Mutating a minibinder against Down syndrome cell adhesion molecule-like protein

The target is Down syndrome cell adhesion molecule-like protein from Trichonephila clavata: MAVSWFALSMILFTPSLSLNDVPQIGPFNFPGNIDVGMRASVQCAVMTGEPPFQFSWFKDGHKLADPHGISIGNFGDFISNLIISKVDANSNGNYTCKVSNSAGFDERSAVLSVKGVY

The starting binder: SILEDIEKYIQYLIEYVQEAQQRIAAAGDDDDDDDEFFFLQNLLERLIRAFFSVRRKIKAAAQ

Co-folded model of the target and the binder:
Amino acid sequence: MAVSWFALSMILFTPSLSLNDVPQIGPFNFPGNIDVGMRASVQCAVMTGEPPFQFSWFKDGHKLADPHGISIGNFGDFISNLIISKVDANSNGNYTCKVSNSAGFDERSAVLSVKGVY
Amino acid sequence: SILEDIEKYIQYLIEYVQEAQQRIAAAGDDDDDDDEFFFLQNLLERLIRAFFSVRRKIKAAAQ
């Protein structure tokens, strides 16, 4: 009785650990030649895993929940954009995208270096 | 296989469009050209959706 139910539960509740359900972020970099006053954009694109995805953005370890001068937008199921409309010295930093689903998460970071006047 | 070749080609296109969008964003010193940026954004989303569709078909064929 218990053995039969347990065997059926194991068959029906097969773990999907062999599937690529955990998100993976594609290439993630800023251009190297961004001067003060330019617009900077980076796309956090999910290349594997199962939607729905949750996107979070961080700068130097601090979550960007309501950032000034930064636009964060999700497009469809697979992309979150971070757009800095006019970069300045305060834009320098290490930007991290975190993508999660029910199976796990992935993180990618990119350094924005605003070129000074030299 | 044909599906794997298509997958690689779509991935190449995704990377190309990402770079193009970043170049347009960074190279423009006026921002009146948001239509081109938005167009590339939509193209990128469609390419990634197609990438996932092809990957699902590859997984189904391997099972």

None of these binders has been made or tested, so every structure and binding outcome is a computed prediction.

1. Which is predicted to bind more strongly, Q18L or the starting design? Neither; they look equivalent. In the binder's first helix, Gln18 only grazes target Pro27, Gln43 and Ala45. Leucine rests against Pro27, but binder Gln21 and Gln22 each lose a hydrogen bond, which may cancel the benefit. The starting design remains the current lead.

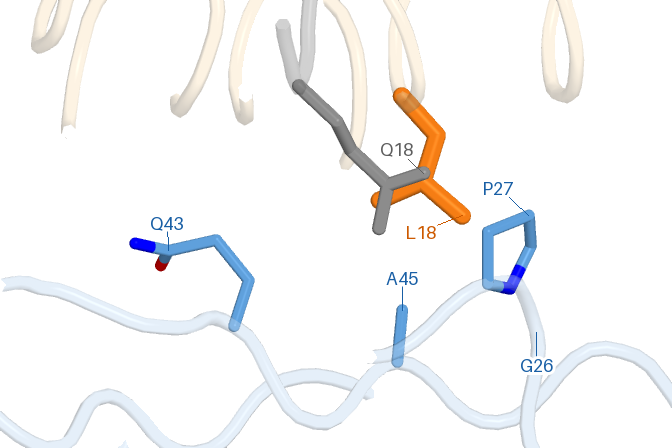
Q18L near target Pro27, Gln43 and Ala45, with the old side chain gray, the new one orange and target residues blue. Throughout, dashed lines are the polar contacts of just the one model drawn; only those that persist from model to model count as bonds in the text.

2. Briefly, what is I48R expected to do to binding? Impair it severely. Ile48, in the binder's second helix, lies against target Phe78 and Ile79. The variant has no reliable pose, plausibly because a charged arginine suits this oily patch poorly. It is dropped.

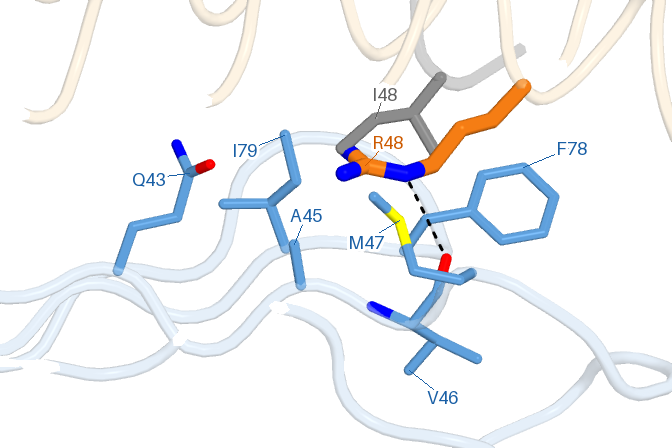
I48R with target Met47, Phe78 and Ile79.

3. Is Q41L a predicted gain, loss or wash? A gain. Binder Gln41, in the second helix, touches target Phe75 and hydrogen-bonds to Asn81. Leucine gives up that bond but fits against Gln43, Phe75 and Asn81, suggesting that nonpolar contact is worth more on these strands. This becomes the current lead.

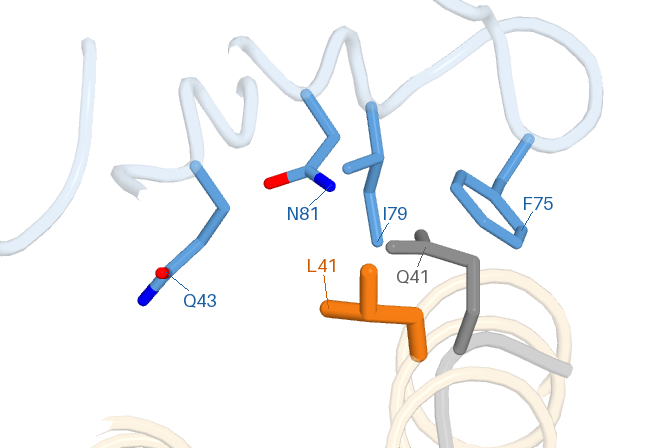
Q41L among target Gln43, Phe75, Ile79 and Asn81.

4. How does F38I/E45I/R55K rank against the current lead? The lead is predicted to bind far more strongly. In its second helix, Phe38 contacts target Phe75 and Ile83, Glu45 lies along the stretch from Phe75 to Ile79, and Arg55 forms a salt bridge with target Glu50. The discarded variant cannot be placed with confidence, and no single mutation can be blamed.

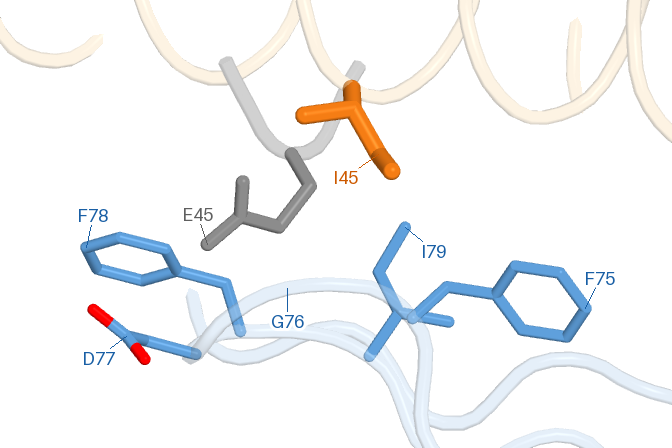
E45I beside target Phe75, Gly76, Asp77, Phe78 and Ile79.

5. What is the predicted effect of D34G/I48P/R55S on binding? It is badly impaired. The variant removes binder Asp34's salt bridge to target Arg39 and binder Arg55's to target Glu50, and puts proline where Ile48 meets target Phe78. Glycine and proline also tend to destabilize helices. Any of this could explain why no dependable pose emerges, and the lead stands.

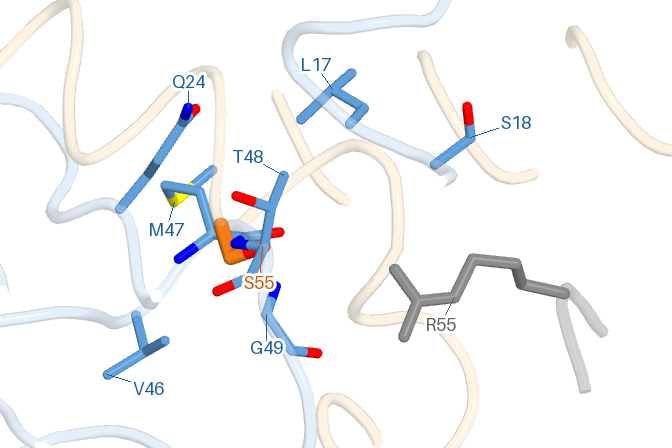
R55S near target Ser18, Thr48 and Gly49, with the variant laid onto the earlier design's pose.

6. Gain, loss or wash for Q22H/I48M/R55L? A large predicted loss. Binder Gln22, in the first helix, hydrogen-bonds to the backbone of target Gly32, and Ile48 touches target Phe78. Methionine stays nonpolar, but leucine cannot reproduce binder Arg55's hydrogen bonds or salt bridge. The pose is too uncertain to separate these effects, and none of the mutations is kept.

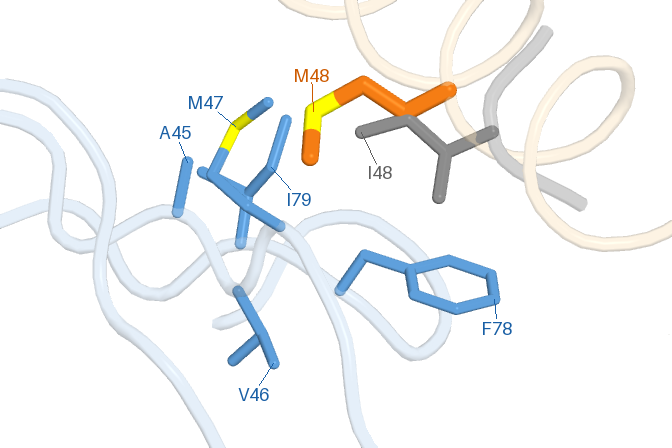
I48M with target Met47, Phe78 and Ile79.

7. Which should bind more strongly, E45D or the current lead? The lead, by prediction. Binder Glu45 touches target Phe75, Gly76, Phe78 and Ile79 and hydrogen-bonds to the Asp77 backbone. Aspartate keeps that bond and adds one to the Phe78 backbone, but no longer nestles against Phe78 or Ile79. Glutamate's extra length seems to matter, so it stays.

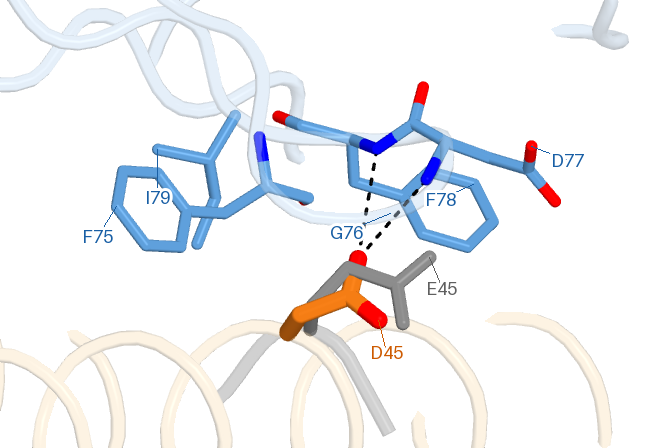
E45D along target Phe75, Gly76, Asp77, Phe78 and Ile79.

8. In short, how is K59R predicted to affect binding? It improves it. Lys59, near the end of the binder's second helix, has no lasting contact with the target. Arginine forms a salt bridge with target Glu50, probably helped by its longer reach and broad charged tip. The variant becomes the current lead.

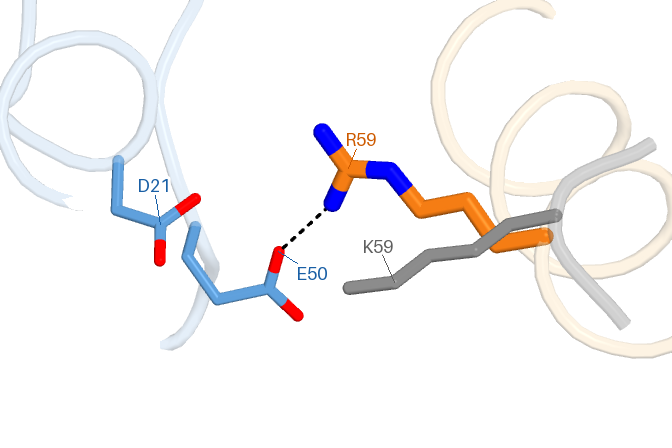
K59R near target Asp21 and Glu50.

9. Does I24V come out as a gain, a loss or a wash? A large loss in predicted binding. In the binder's first helix, isoleucine and the smaller valine both touch target Arg39. The distant salt bridge between binder Arg59 and target Glu50 disappears, but the local contacts do not explain so big a drop. Ile24 is retained.

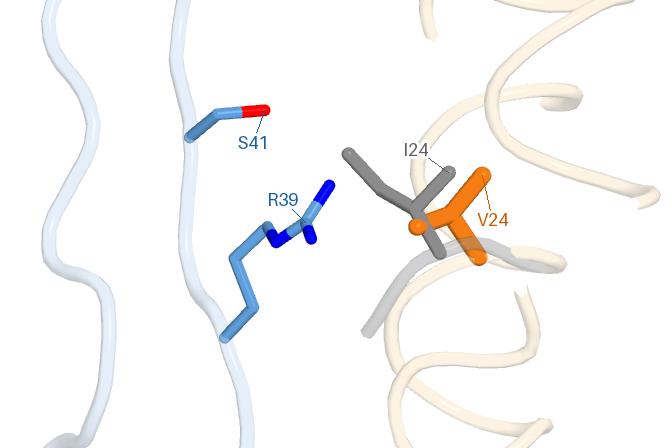
I24V beside target Arg39 and Ser41.

10. Of Q22N and the current lead, which looks stronger? The lead, by a wide predicted margin. Binder Gln22 touches target Pro31 and hydrogen-bonds to the Gly32 backbone. Asparagine keeps only the Pro31 contact, and binder Gln21 also loses its bond to target Asn29. The shorter amide apparently cannot reach this loop's backbone, and the lead is unchanged.

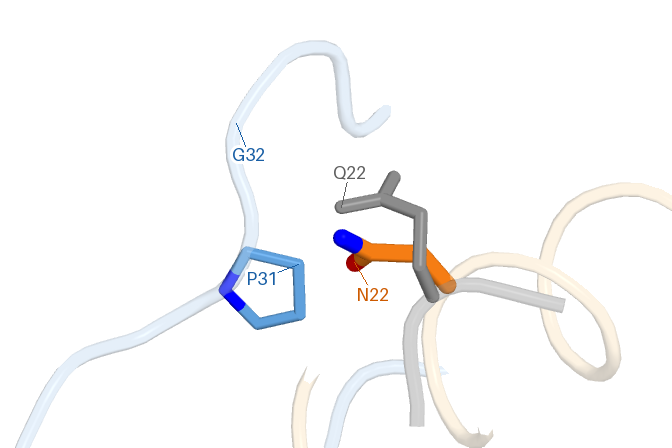
Q22N next to target Pro31 and Gly32.

11. What should Q21M do to binding? It is predicted to impair it greatly. Binder Gln21, in the first helix, hydrogen-bonds to the backbones of target Asn29 and Ser41. Methionine has no amide to do so and leans on target Gln43 as the whole binder shifts. Those bonds may help hold the helix in position, and Gln21 stays.

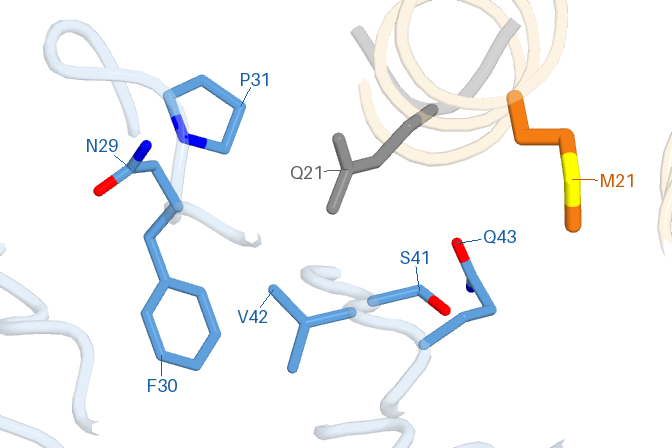
Q21M among target Asn29, Pro31, Ser41 and Gln43.

12. A quick check on A25D: gain, loss or wash? A predicted gain. Ala25, in the binder's first helix, simply touches target Pro31. Aspartate lies against target Arg39 and Ala40, forms a salt bridge with Arg39, and hydrogen-bonds to the side chain and backbone of Ser41. A short acid seems well matched to these partners, and the variant becomes the current lead.

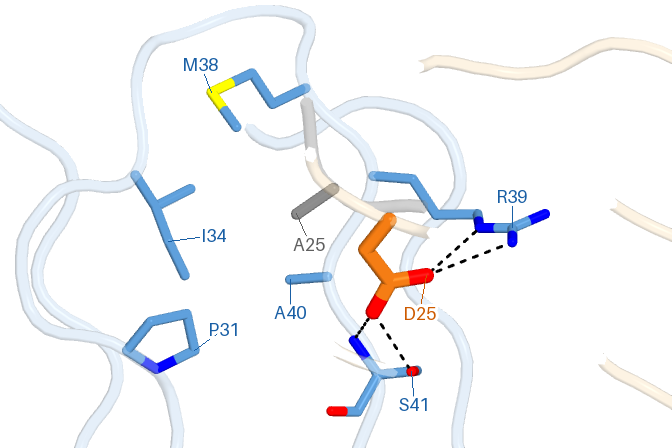
A25D with target Pro31, Arg39, Ala40 and Ser41.

13. Which ranks higher, F37Y/F52H/R55K or the current lead? The variant is predicted to bind more strongly. Binder Tyr37 keeps phenylalanine's contacts with target Ser41, Asn81 and Ile83, while its hydroxyl adds hydrogen bonds to Ser41, Gln43 and Asn81. Binder His52 covers less than Phe52 did, retaining target Pro51 and Phe78. Binder Lys55 trades arginine's contacts for a bond to the target Met47 backbone, and binder Arg56 now pairs with target Glu50. The hydroxyl is an appealing explanation, but no mutation is tested alone. All three are carried forward.

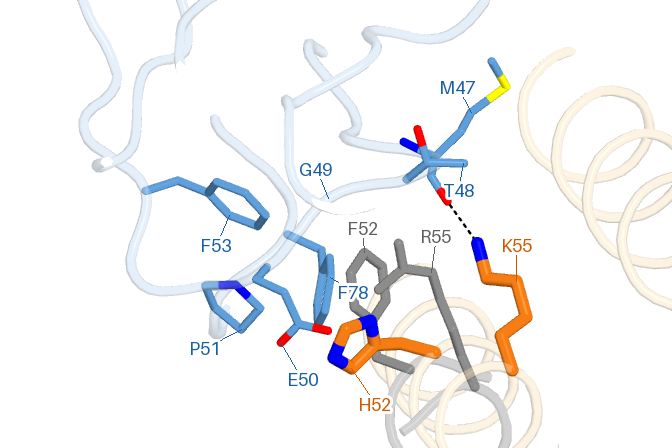
F52H and R55K near target Met47, Glu50, Pro51 and Phe78.

14. Briefly, what is the forecast for Q22N/D25A/S53R? Impaired binding. Binder Asn22 lacks the bond that Gln22 now makes to the target Asn29 backbone, and binder Ala25 gives up aspartate's links to target Arg39 and Ser41. Binder position 53 makes no sustained contact as serine or arginine. The result agrees with the earlier single mutations at 22 and 25, and the lead holds.

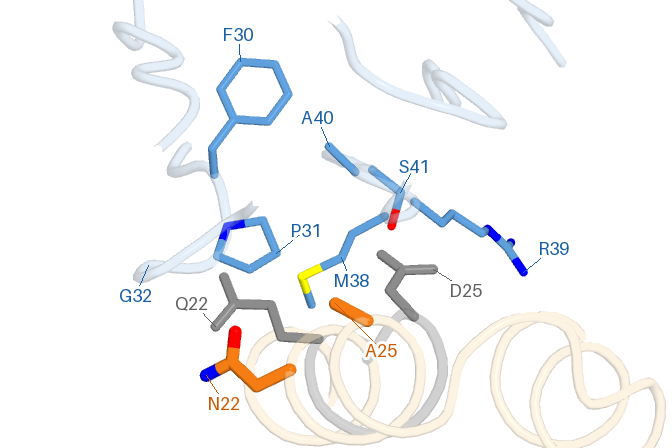
D25A and Q22N near target Pro31, Arg39 and Ser41.

15. Is Q22Y/K55L/R56K a gain, loss or wash? A heavy predicted loss. Binder Tyr22 spreads over target Pro31, Asn33 and Met38 but loses the bond to Asn29. Binder Leu55 forfeits the bond to target Met47, while Lys56 preserves the salt bridge to target Glu50. The binder shifts, perhaps for want of those backbone bonds, though the causes cannot be separated. The variant is set aside.

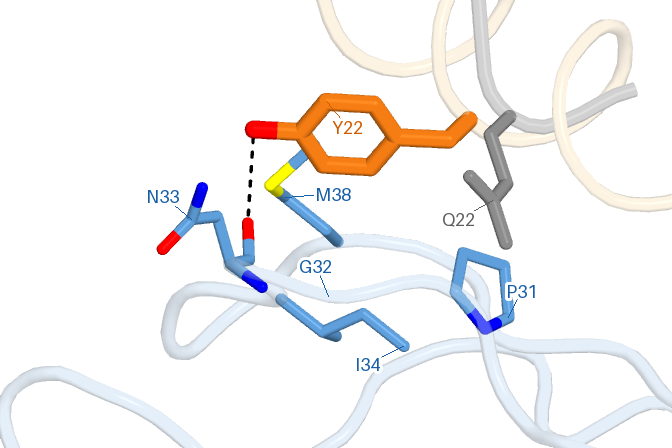
Q22Y near target Pro31, Asn33 and Met38, with the old binder laid onto the new pose.

16. Which is expected to bind more strongly, D34K or the current lead? The lead, by far. Binder Asp34, in the second helix, forms a salt bridge with target Arg39. Lysine finds no stable partner, and binder Tyr37 loses touch with target Asn81. Reversing the charge likely replaces attraction with repulsion, so Asp34 is kept.

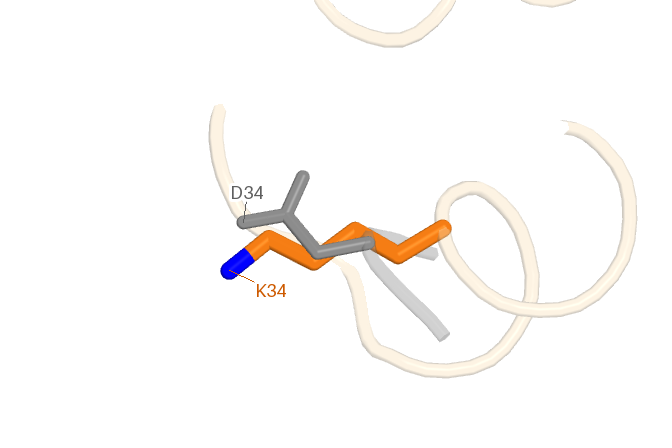
D34K, with the old binder laid onto the new pose and no target residue close enough to draw.

17. What does Q18Y do to predicted binding? It impairs it. In the current lead, binder Gln18 hydrogen-bonds to the backbone of target Pro27 and touches Phe28. Tyrosine meets target Asn29 instead, and binder Ile10 and Gln11 lose contact with target Met47, although binder Gln21 gains hydrogen bonds. Leucine was tolerated here before Gln18 made its backbone bond, so the cost may reflect that lost bond or the ring's bulk. The variant is not adopted.

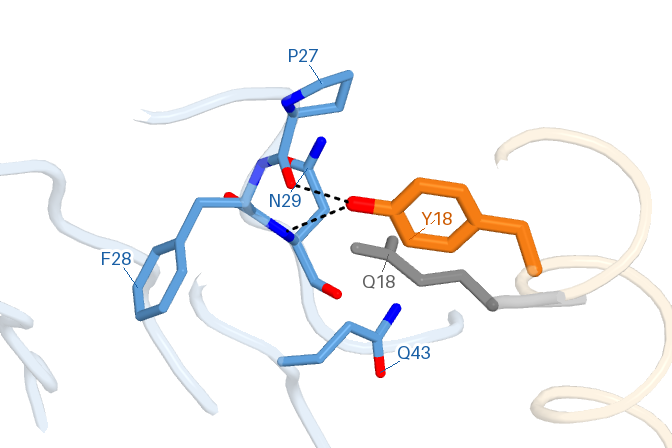
Q18Y near target Pro27, Phe28, Asn29 and Gln43.

The best design overall carries A25D/F37Y/Q41L/F52H/R55K/K59R. It has a confidently modelled interface and is predicted to bind far more strongly than the start.

Its sequence is: SILEDIEKYIQYLIEYVQEAQQRIDAAGDDDDDDDEYFFLLNLLERLIRAFHSVKRKIRAAAQ

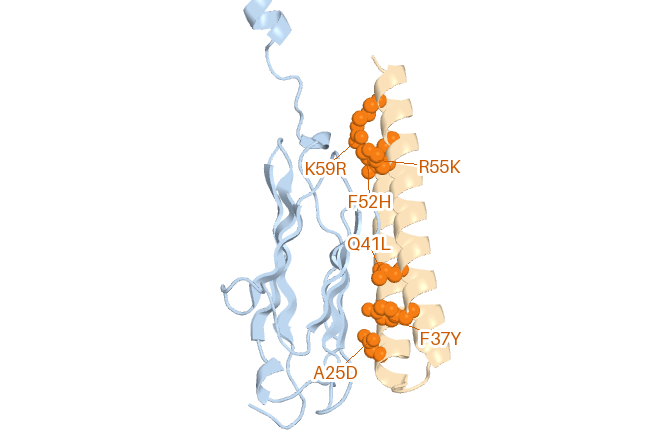
The whole final complex, with the target pale blue, the binder pale orange and side chains that differ from the start as orange spheres.

For this target, the predictions favor nonpolar contact across Phe75, Phe78, Ile79 and Ile83, supplied by binder Phe38, Leu41, Leu44 and Ile48 and the long side chain of Glu45. Binder Ile10 and Ile14 cover target Met47. Binder Tyr37 suits the polar strand residues Ser41, Gln43 and Asn81, though its benefit is seen only alongside His52 and Lys55.

Around these contacts, the predictions favor acids at binder positions 25 and 34 facing target Arg39, and glutamines at 18, 21 and 22 along the target's Pro27 loop and neighboring strand. They also favor basic residues toward the end of the second helix, where Arg56 pairs with target Glu50 and Arg59 ends up hydrogen-bonded to target Asn20. They disfavor arginine at binder position 48, lysine at 34, methionine at 21, tyrosine at 18, and shorter side chains at 22, 24 and 45, even when the substitution looks conservative.